# Mutating a helical minibinder against FlgN

The starting design was a 68-residue minibinder that laid two helices against its target, the FlgN protein from Moorella.

Target sequence: MRELADVLRDELAVLQELLAVGRQEQEALMTDDLAGIQAATGRKEELARRLAALEEERQQVMGASPETSVAGAPASRERGRDDDEINRLRDSLRQAVREFQEVNETNRLLARQSLVYVQKMLSLLLPKGVSTGIMDRLV

Starting binder: MSRKEAIERLLERALALILALEDDDPRAAIDDEDGDGDGDSEAERRYLETLRERRREVEELMKEVLDQ

Structure prediction before any mutation:
Amino acid sequence: MRELADVLRDELAVLQELLAVGRQEQEALMTDDLAGIQAATGRKEELARRLAALEEERQQVMGASPETSVAGAPASRERGRDDDEINRLRDSLRQAVREFQEVNETNRLLARQSLVYVQKMLSLLLPKGVSTGIMDRLV
Amino acid sequence: MSRKEAIERLLERALALILALEDDDPRAAIDDEDGDGDGDSEAERRYLETLRERRREVEELMKEVLDQ
């Protein structure tokens, strides 16, 4: 059984790696680097599975500690130091999540714009009467 | 480049973009940091279902083009 701080440190490391991959994806989207987009998607899937496993572990560790589930309980001096590290890790996680959300939102916009462009080009090249969800509507 | 090759490249790009959009939310693995997002889960589920349908349609068209 691992301590909460160990799980949070691992979550932060995975999330920071997700952020780096998100920035690589953004560059690939802006330069039409198809191999780069595919590599980023594959890497994000791997990191998401690792993060989901860490999140499940965090919930088990938090469920096993009554002190973390009791609202308003005063902390001891010794637990105050541990709580300070936990709070710093939680703050770092929140910041990393916000940064990833911003990168991800931009990447979703870029991907949707690219998909609209691809749909328009396909409509010009495909025979009349061929129908797809991409050809019919992207709105 | 031939018309067939252009269509194939556009379909490959569409598939990569759709897959990227499908896998774009690892936040579901980090619950309770913010607590927002409950109100949007039905809309997000419908969006993901739409993307999966479009992916299948692209895959079918790629198969048809390659069989030419």

All structures and binding changes here were computed from predicted interfaces, not measured.

On the binder's first helix, Ile7, Leu10, Leu11, Leu17, Ile18 and Leu21 formed a hydrophobic stripe along the target from Arg108 to Leu126. At that helix's end, Asp23 and Asp24 sat among the target's Glu25, Lys44 and Glu45. The second helix met the target's C-terminal region. Mutation labels always refer to the binder.

## 1. R13Y and L19Q

The binder was altered by R13Y and L19Q, and its predicted grip stayed about as it was. Like the arginine, Tyr13 lay against target Asp32 and Val118, and it added a hydrogen bond to Asp32. Gln19 leaned more fully on target Thr41 than the leucine had. The starting design remained the running best.

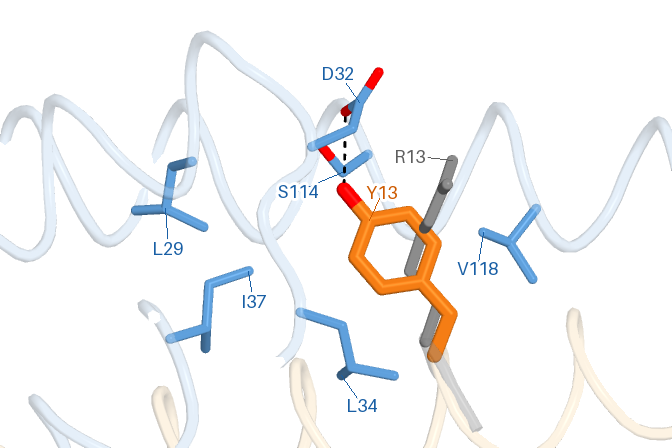
R13Y near target Asp32 and Val118, with the old side chain gray, the new one orange and target residues blue. Only one of the repeated predictions is pictured each time, with dashes for its possible hydrogen bonds; some don't hold up in repeat predictions, and the text doesn't count them.

## 2. R3Q and I30D

When R3Q and I30D were introduced, the computed verdict was no real change. Gln3 lost the arginine's hydrogen bond to the backbone of target Leu125. In the binder's loop, Asp30 gave up the isoleucine's contacts with target Leu15 and Leu51. These interactions appeared dispensable.

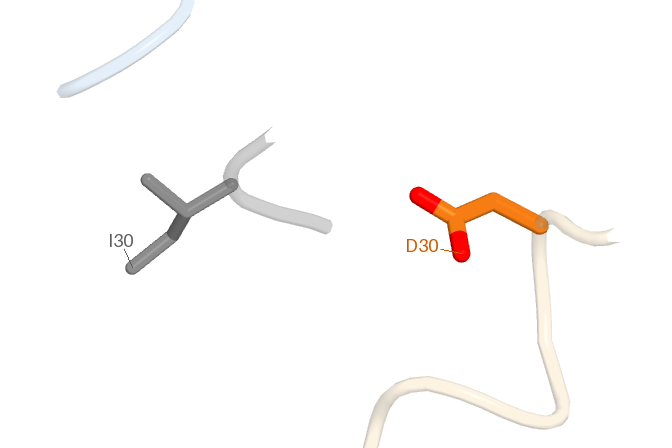
I30D, with the old binder laid onto the new pose and no target residue close enough to draw.

## 3. R13L and E57R

So here was the deal with R13L and E57R: predicted binding was about the same. Leu13 still covered target Asp32 and Val118, suggesting that this spot did not require a positive charge. Binder position 57 only skimmed the target around Gly133 with either side chain.

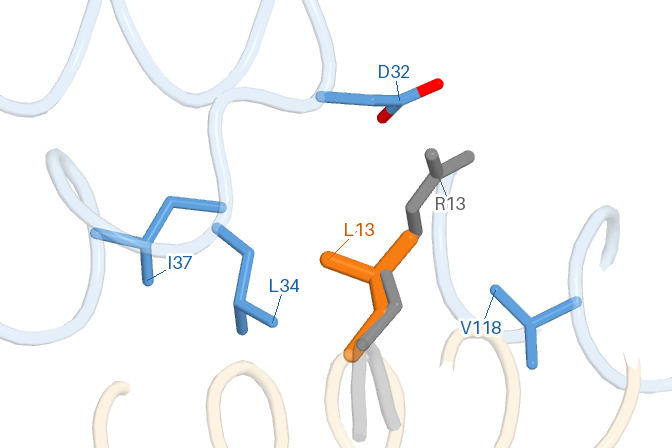
R13L beside target Asp32, Leu34, Ile37 and Val118.

## 4. D24W and A29K

With D24W and A29K, modelled affinity was roughly retained from the running best. Binder Asp24 had made a salt bridge with target Lys44 and a backbone hydrogen bond to target Asn104, while sitting near the like-charged Glu25. Tryptophan exchanged that polar setting for target Leu18, Ala48 and Leu51, perhaps an even trade. Binder position 29 grazed target Glu55 before and after.

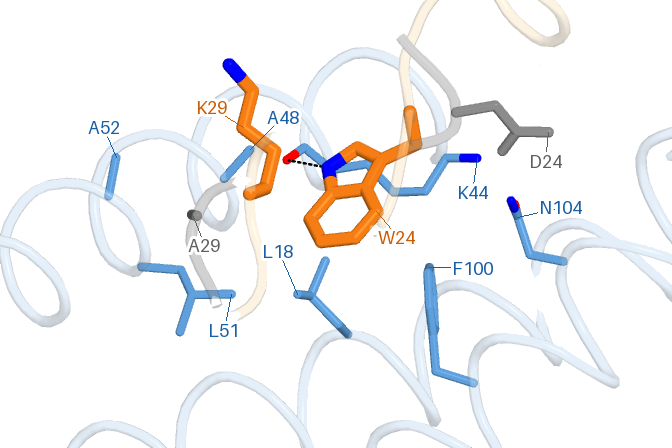
D24W and A29K, with target Leu18, Lys44, Ala48, Leu51 and Asn104.

## 5. D24S and D25T

D24S and D25T made the binder bind far better in the prediction, and this variant became the running best. Ser24 kept the backbone hydrogen bond to target Asn104 and the contact with target Arg108, without placing a negative charge beside Glu25. Binder Asp23 took over the salt bridge to target Lys44. Thr25 brushed target Arg108, where the aspartate had made no steady contact.

Relieving repulsion while preserving the polar contacts was a plausible explanation, since tryptophan had removed the charge but abandoned those contacts. Neither mutation was tried alone, so the credit belongs to the pair.

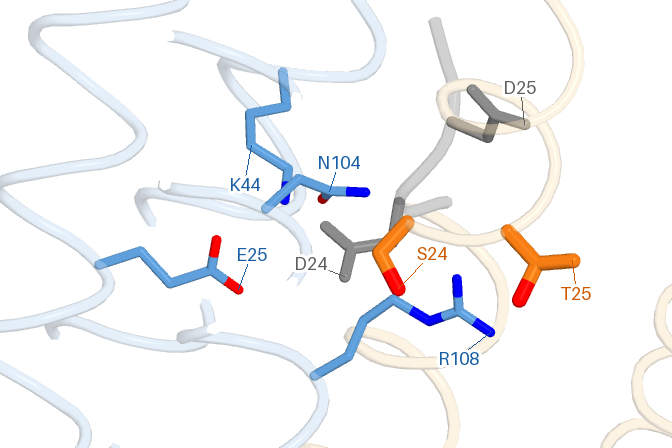
D24S and D25T, with target Glu25, Lys44, Asn104 and Arg108.

## 6. R3I and E12R

R3I and E12R left the predicted grip much as it was. Ile3 lost the hydrogen bond to target Leu125 and hardly reached that residue. Binder position 12 stayed on the fringe of target Leu34 despite the charge reversal.

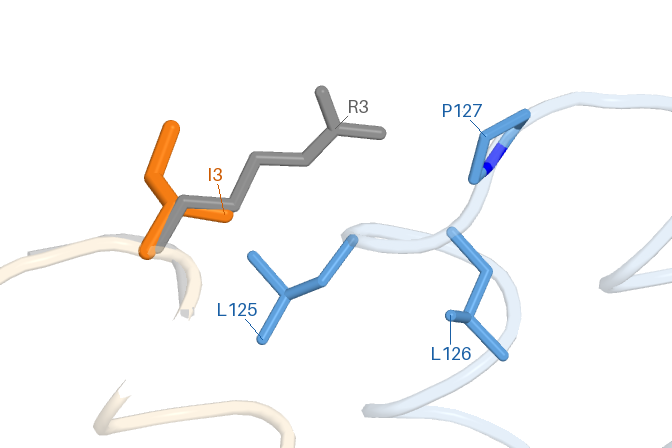
R3I near target Leu125, Leu126 and Pro127.

## 7. R3L and D23N

Once R3L and D23N went in, the verdict for modelled binding was essentially no change. Leu3 replaced the hydrogen bond to target Leu125 with nonpolar contact. Asn23 lost the salt bridge to target Lys44 but hydrogen-bonded to the backbone of target Thr41. Removing a negative charge near target Glu45 may also have offset the loss.

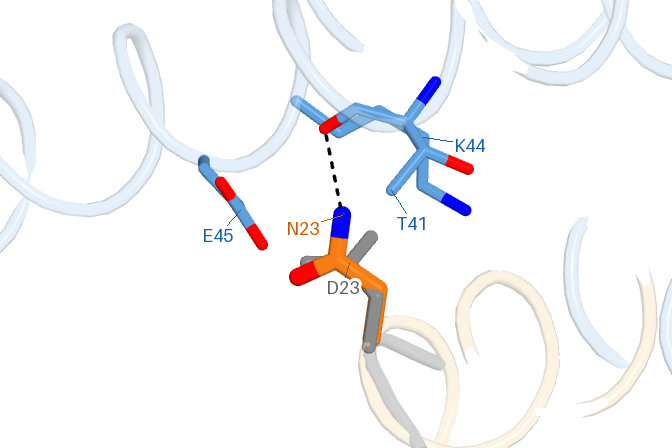
D23N beside target Thr41, Lys44 and Glu45.

## 8. L15F and S24L

The story with L15F and S24L was that expected binding stayed about the same. Neither side chain at binder position 15 engaged the target steadily. Leu24 lost the serine's backbone hydrogen bond but rested against target Asn104, Asn107 and Arg108, so serine itself did not seem essential.

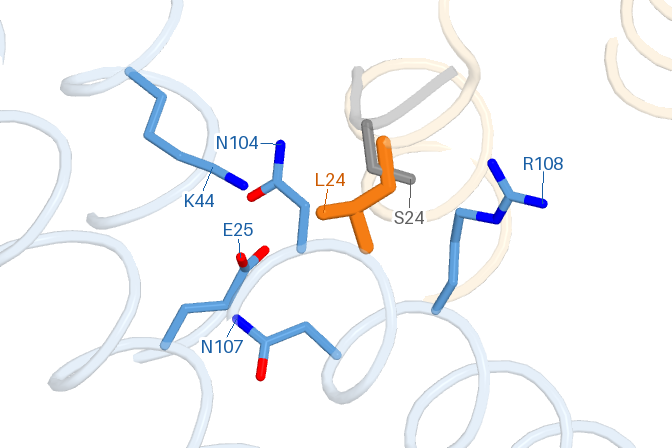
S24L among target Glu25, Lys44, Asn104, Asn107 and Arg108.

## 9. L10I and L19F

With L10I and L19F, predicted affinity diminished versus the running best. Ile10 retained the leucine's target partners, Val118, Met121 and Leu122. Phe19 pressed against target Thr41 and Glu45, where leucine had only grazed Thr41, and binder Asp23 lost its salt bridge to target Lys44. The ring may have disturbed this polar patch, or the beta-branched isoleucine may have suited the helix less well.

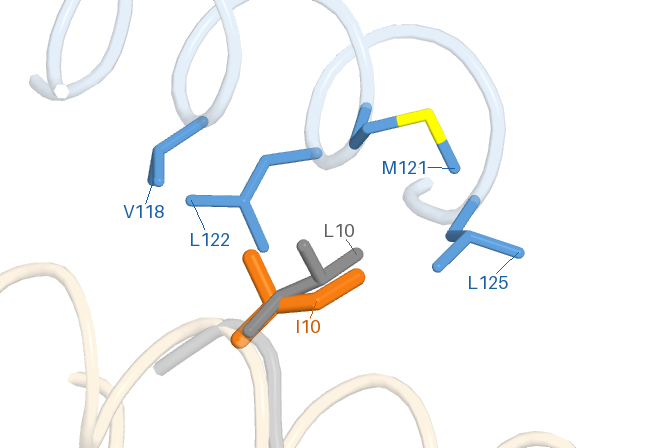
L10I against target Val118, Met121, Leu122 and Leu125.

## 10. A20V and R54L

A20V and R54L made the binder bind much as before in the model. Val20 reached target Glu25 and Ala111, where alanine had made only light contacts. Leu54 kept contact with target Arg137 and Leu138, added Ile134, and removed the positive charge beside Arg137. Binder Asp23 lost its salt bridge, however, so gains and losses may have cancelled.

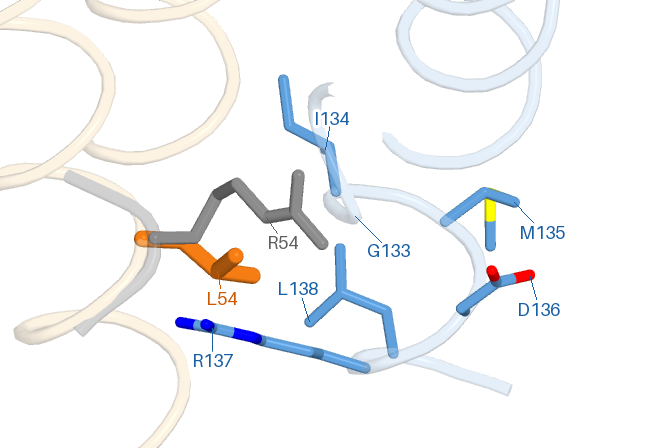
R54L alongside the target stretch from Gly133 to Leu138.

## 11. A14Y and L21E

The binder was altered by A14Y and L21E, and its predicted grip loosened. Ala14 had lightly touched target Leu115 and Val118, whereas tyrosine spread across those and Gln119, Leu122 and Leu138. Glu21 formed a salt bridge with target Arg112 but lost the leucine's contact with target Ala111. Crowding at position 14 or the cost of partly burying a charge at 21 could have outweighed the added contacts.

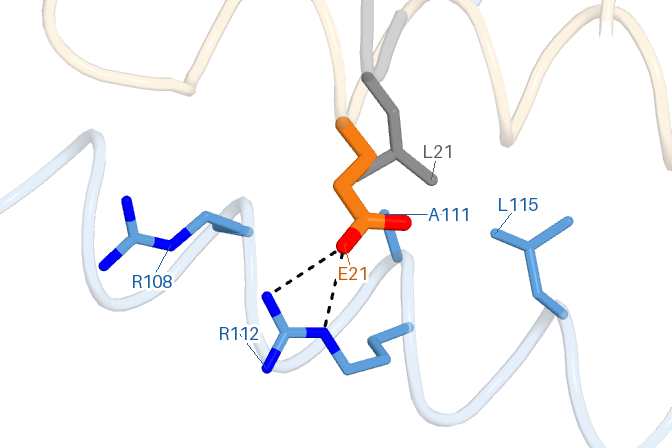
L21E near target Arg108, Ala111, Arg112 and Leu115.

## 12. E12A and R54A

When E12A and R54A were introduced, the computed verdict was improvement, and both joined the running best. Ala12 remained peripheral, near target Leu34. Ala54 removed the like-charge pairing with target Arg137 while still touching target Leu138, which now also met binder Tyr47, Thr50 and Leu51.

Leucine at 54 had removed the same charge without a net gain, so alanine's small size may have mattered by letting the helix settle around Leu138. A contribution from E12A could not be excluded.

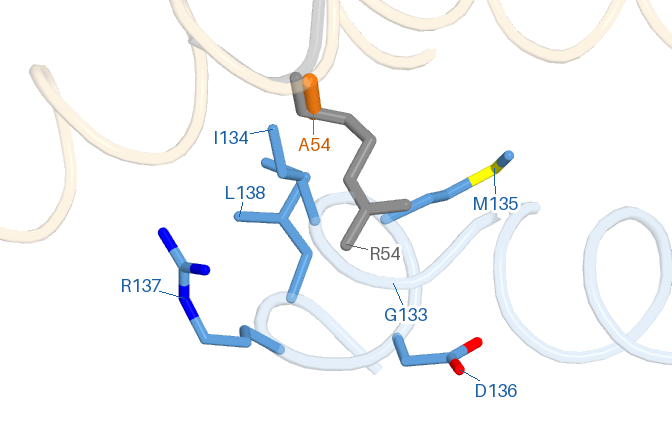
R54A with target Ile134, Met135, Arg137 and Leu138.

## 13. A14D and T50W

Here was the deal with A14D and T50W: predicted binding was far worse. The pose shifted. Ala14 had faced target Leu115, Val118 and Met135, but Asp14 ended up paired with target Lys44, near Glu25. Trp50 lay on target Arg108 instead of Leu138, which also lost binder Tyr47, Leu51 and Ala54. A charge in the hydrophobic face, a bulky ring in a snug site, or both probably made the earlier pose unfavorable.

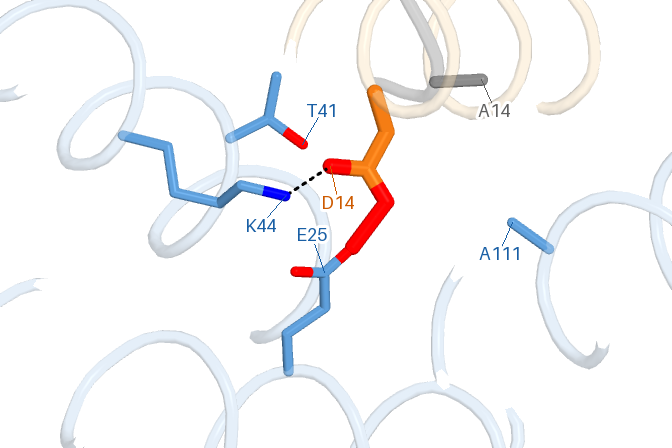
A14D, with the old binder laid onto the new pose, near target Glu25, Thr41, Lys44 and Ala111.

## 14. D23L and A28V

With D23L and A28V, modelled affinity stayed close to that of the running best. Leu23 kept contact with target Thr41 but lost the salt bridge to target Lys44, which hydrogen-bonded to binder Ser24 instead. Binder loop position 28 had no steady target contact either way.

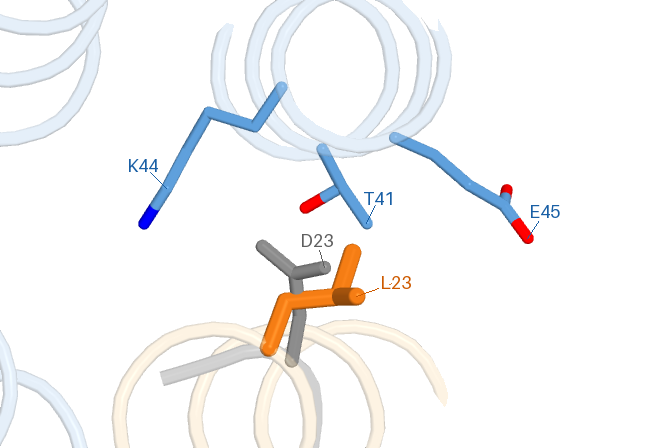
D23L next to target Thr41, Lys44 and Glu45.

## 15. R3K and R13G

R3K and R13G made little difference to predicted binding. Lys3 preserved the hydrogen bond to the backbone of target Leu125. Gly13 lost the salt bridge to target Asp32 and the contact with target Val118. The contacts did not explain why this cost so little.

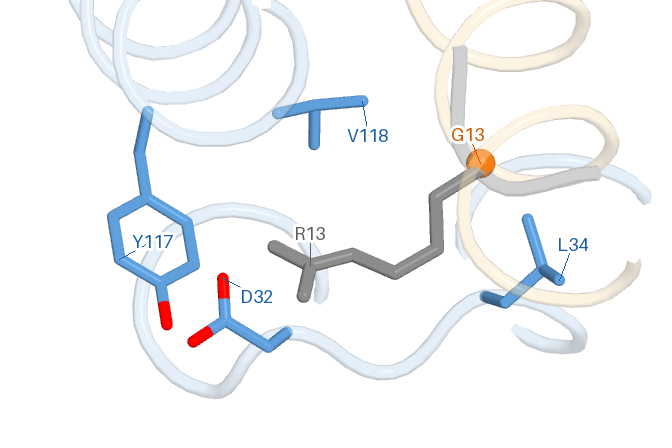
R13G near target Asp32, Leu34, Tyr117 and Val118.

## 16. L17M and E57D

L17M and E57D loosened the predicted grip. Met17 kept the leucine's target partners, Ala111, Ser114 and Leu115, and added Leu29 and Ile37. In the running best, binder Glu57 had hydrogen-bonded to the target backbone at Gly133, Ile134 and Met135. The shorter aspartate lost those bonds and paired with target Arg137. Lost reach may have been responsible, although methionine's effect was not isolated.

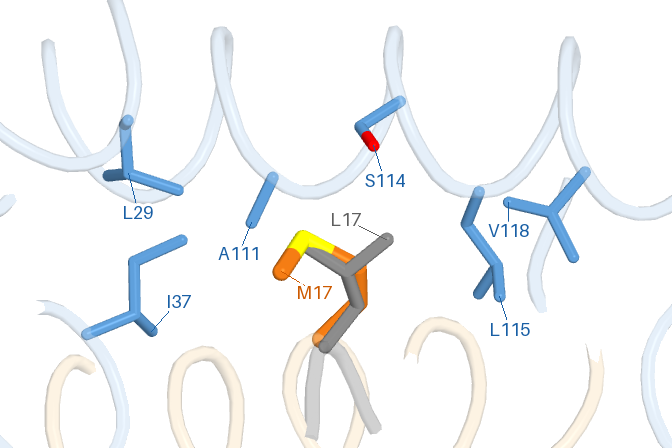
L17M among target Leu29, Ile37, Ala111, Ser114 and Leu115.

## The final design and what FlgN wants

The overall best was variant 12, which carried E12A, D24S, D25T and R54A. It was predicted to bind far better than the start, with a confidently modelled interface.

Final binder: MSRKEAIERLLARALALILALEDSTPRAAIDDEDGDGDGDSEAERRYLETLREARREVEELMKEVLDQ

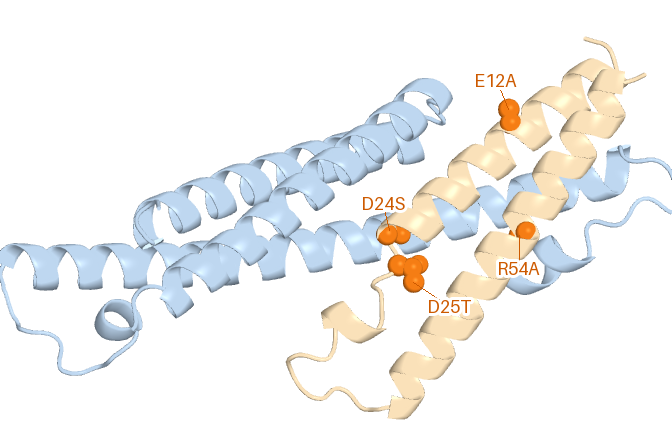
The final complex, with the target pale blue, the binder pale orange and side chains that differ from the start as orange spheres.

The predictions favored keeping the binder's aliphatic stripe of Ile7, Leu10, Leu11, Leu17, Ile18 and Leu21, with a small alanine at 14. At the end of that helix, they favored uncharged residues at 24 and 25, with position 24 still touching target Asn104 and Arg108.

On the binder's second helix, they favored a small Ala54 that joined Tyr47, Thr50 and Leu51 around target Leu138, and a glutamate at 57 long enough to reach the target backbone. Binder positions 3, 13 and 23 tolerated varied chemistry despite their attractive polar contacts.

Because the mutations came in pairs, the warnings are inferences. The predictions argued against like charges beside target Glu25 and Arg137, against charge or bulk within the hydrophobic stripe, and against crowding target Leu138. Extra contacts or a new salt bridge did not reliably improve predicted binding.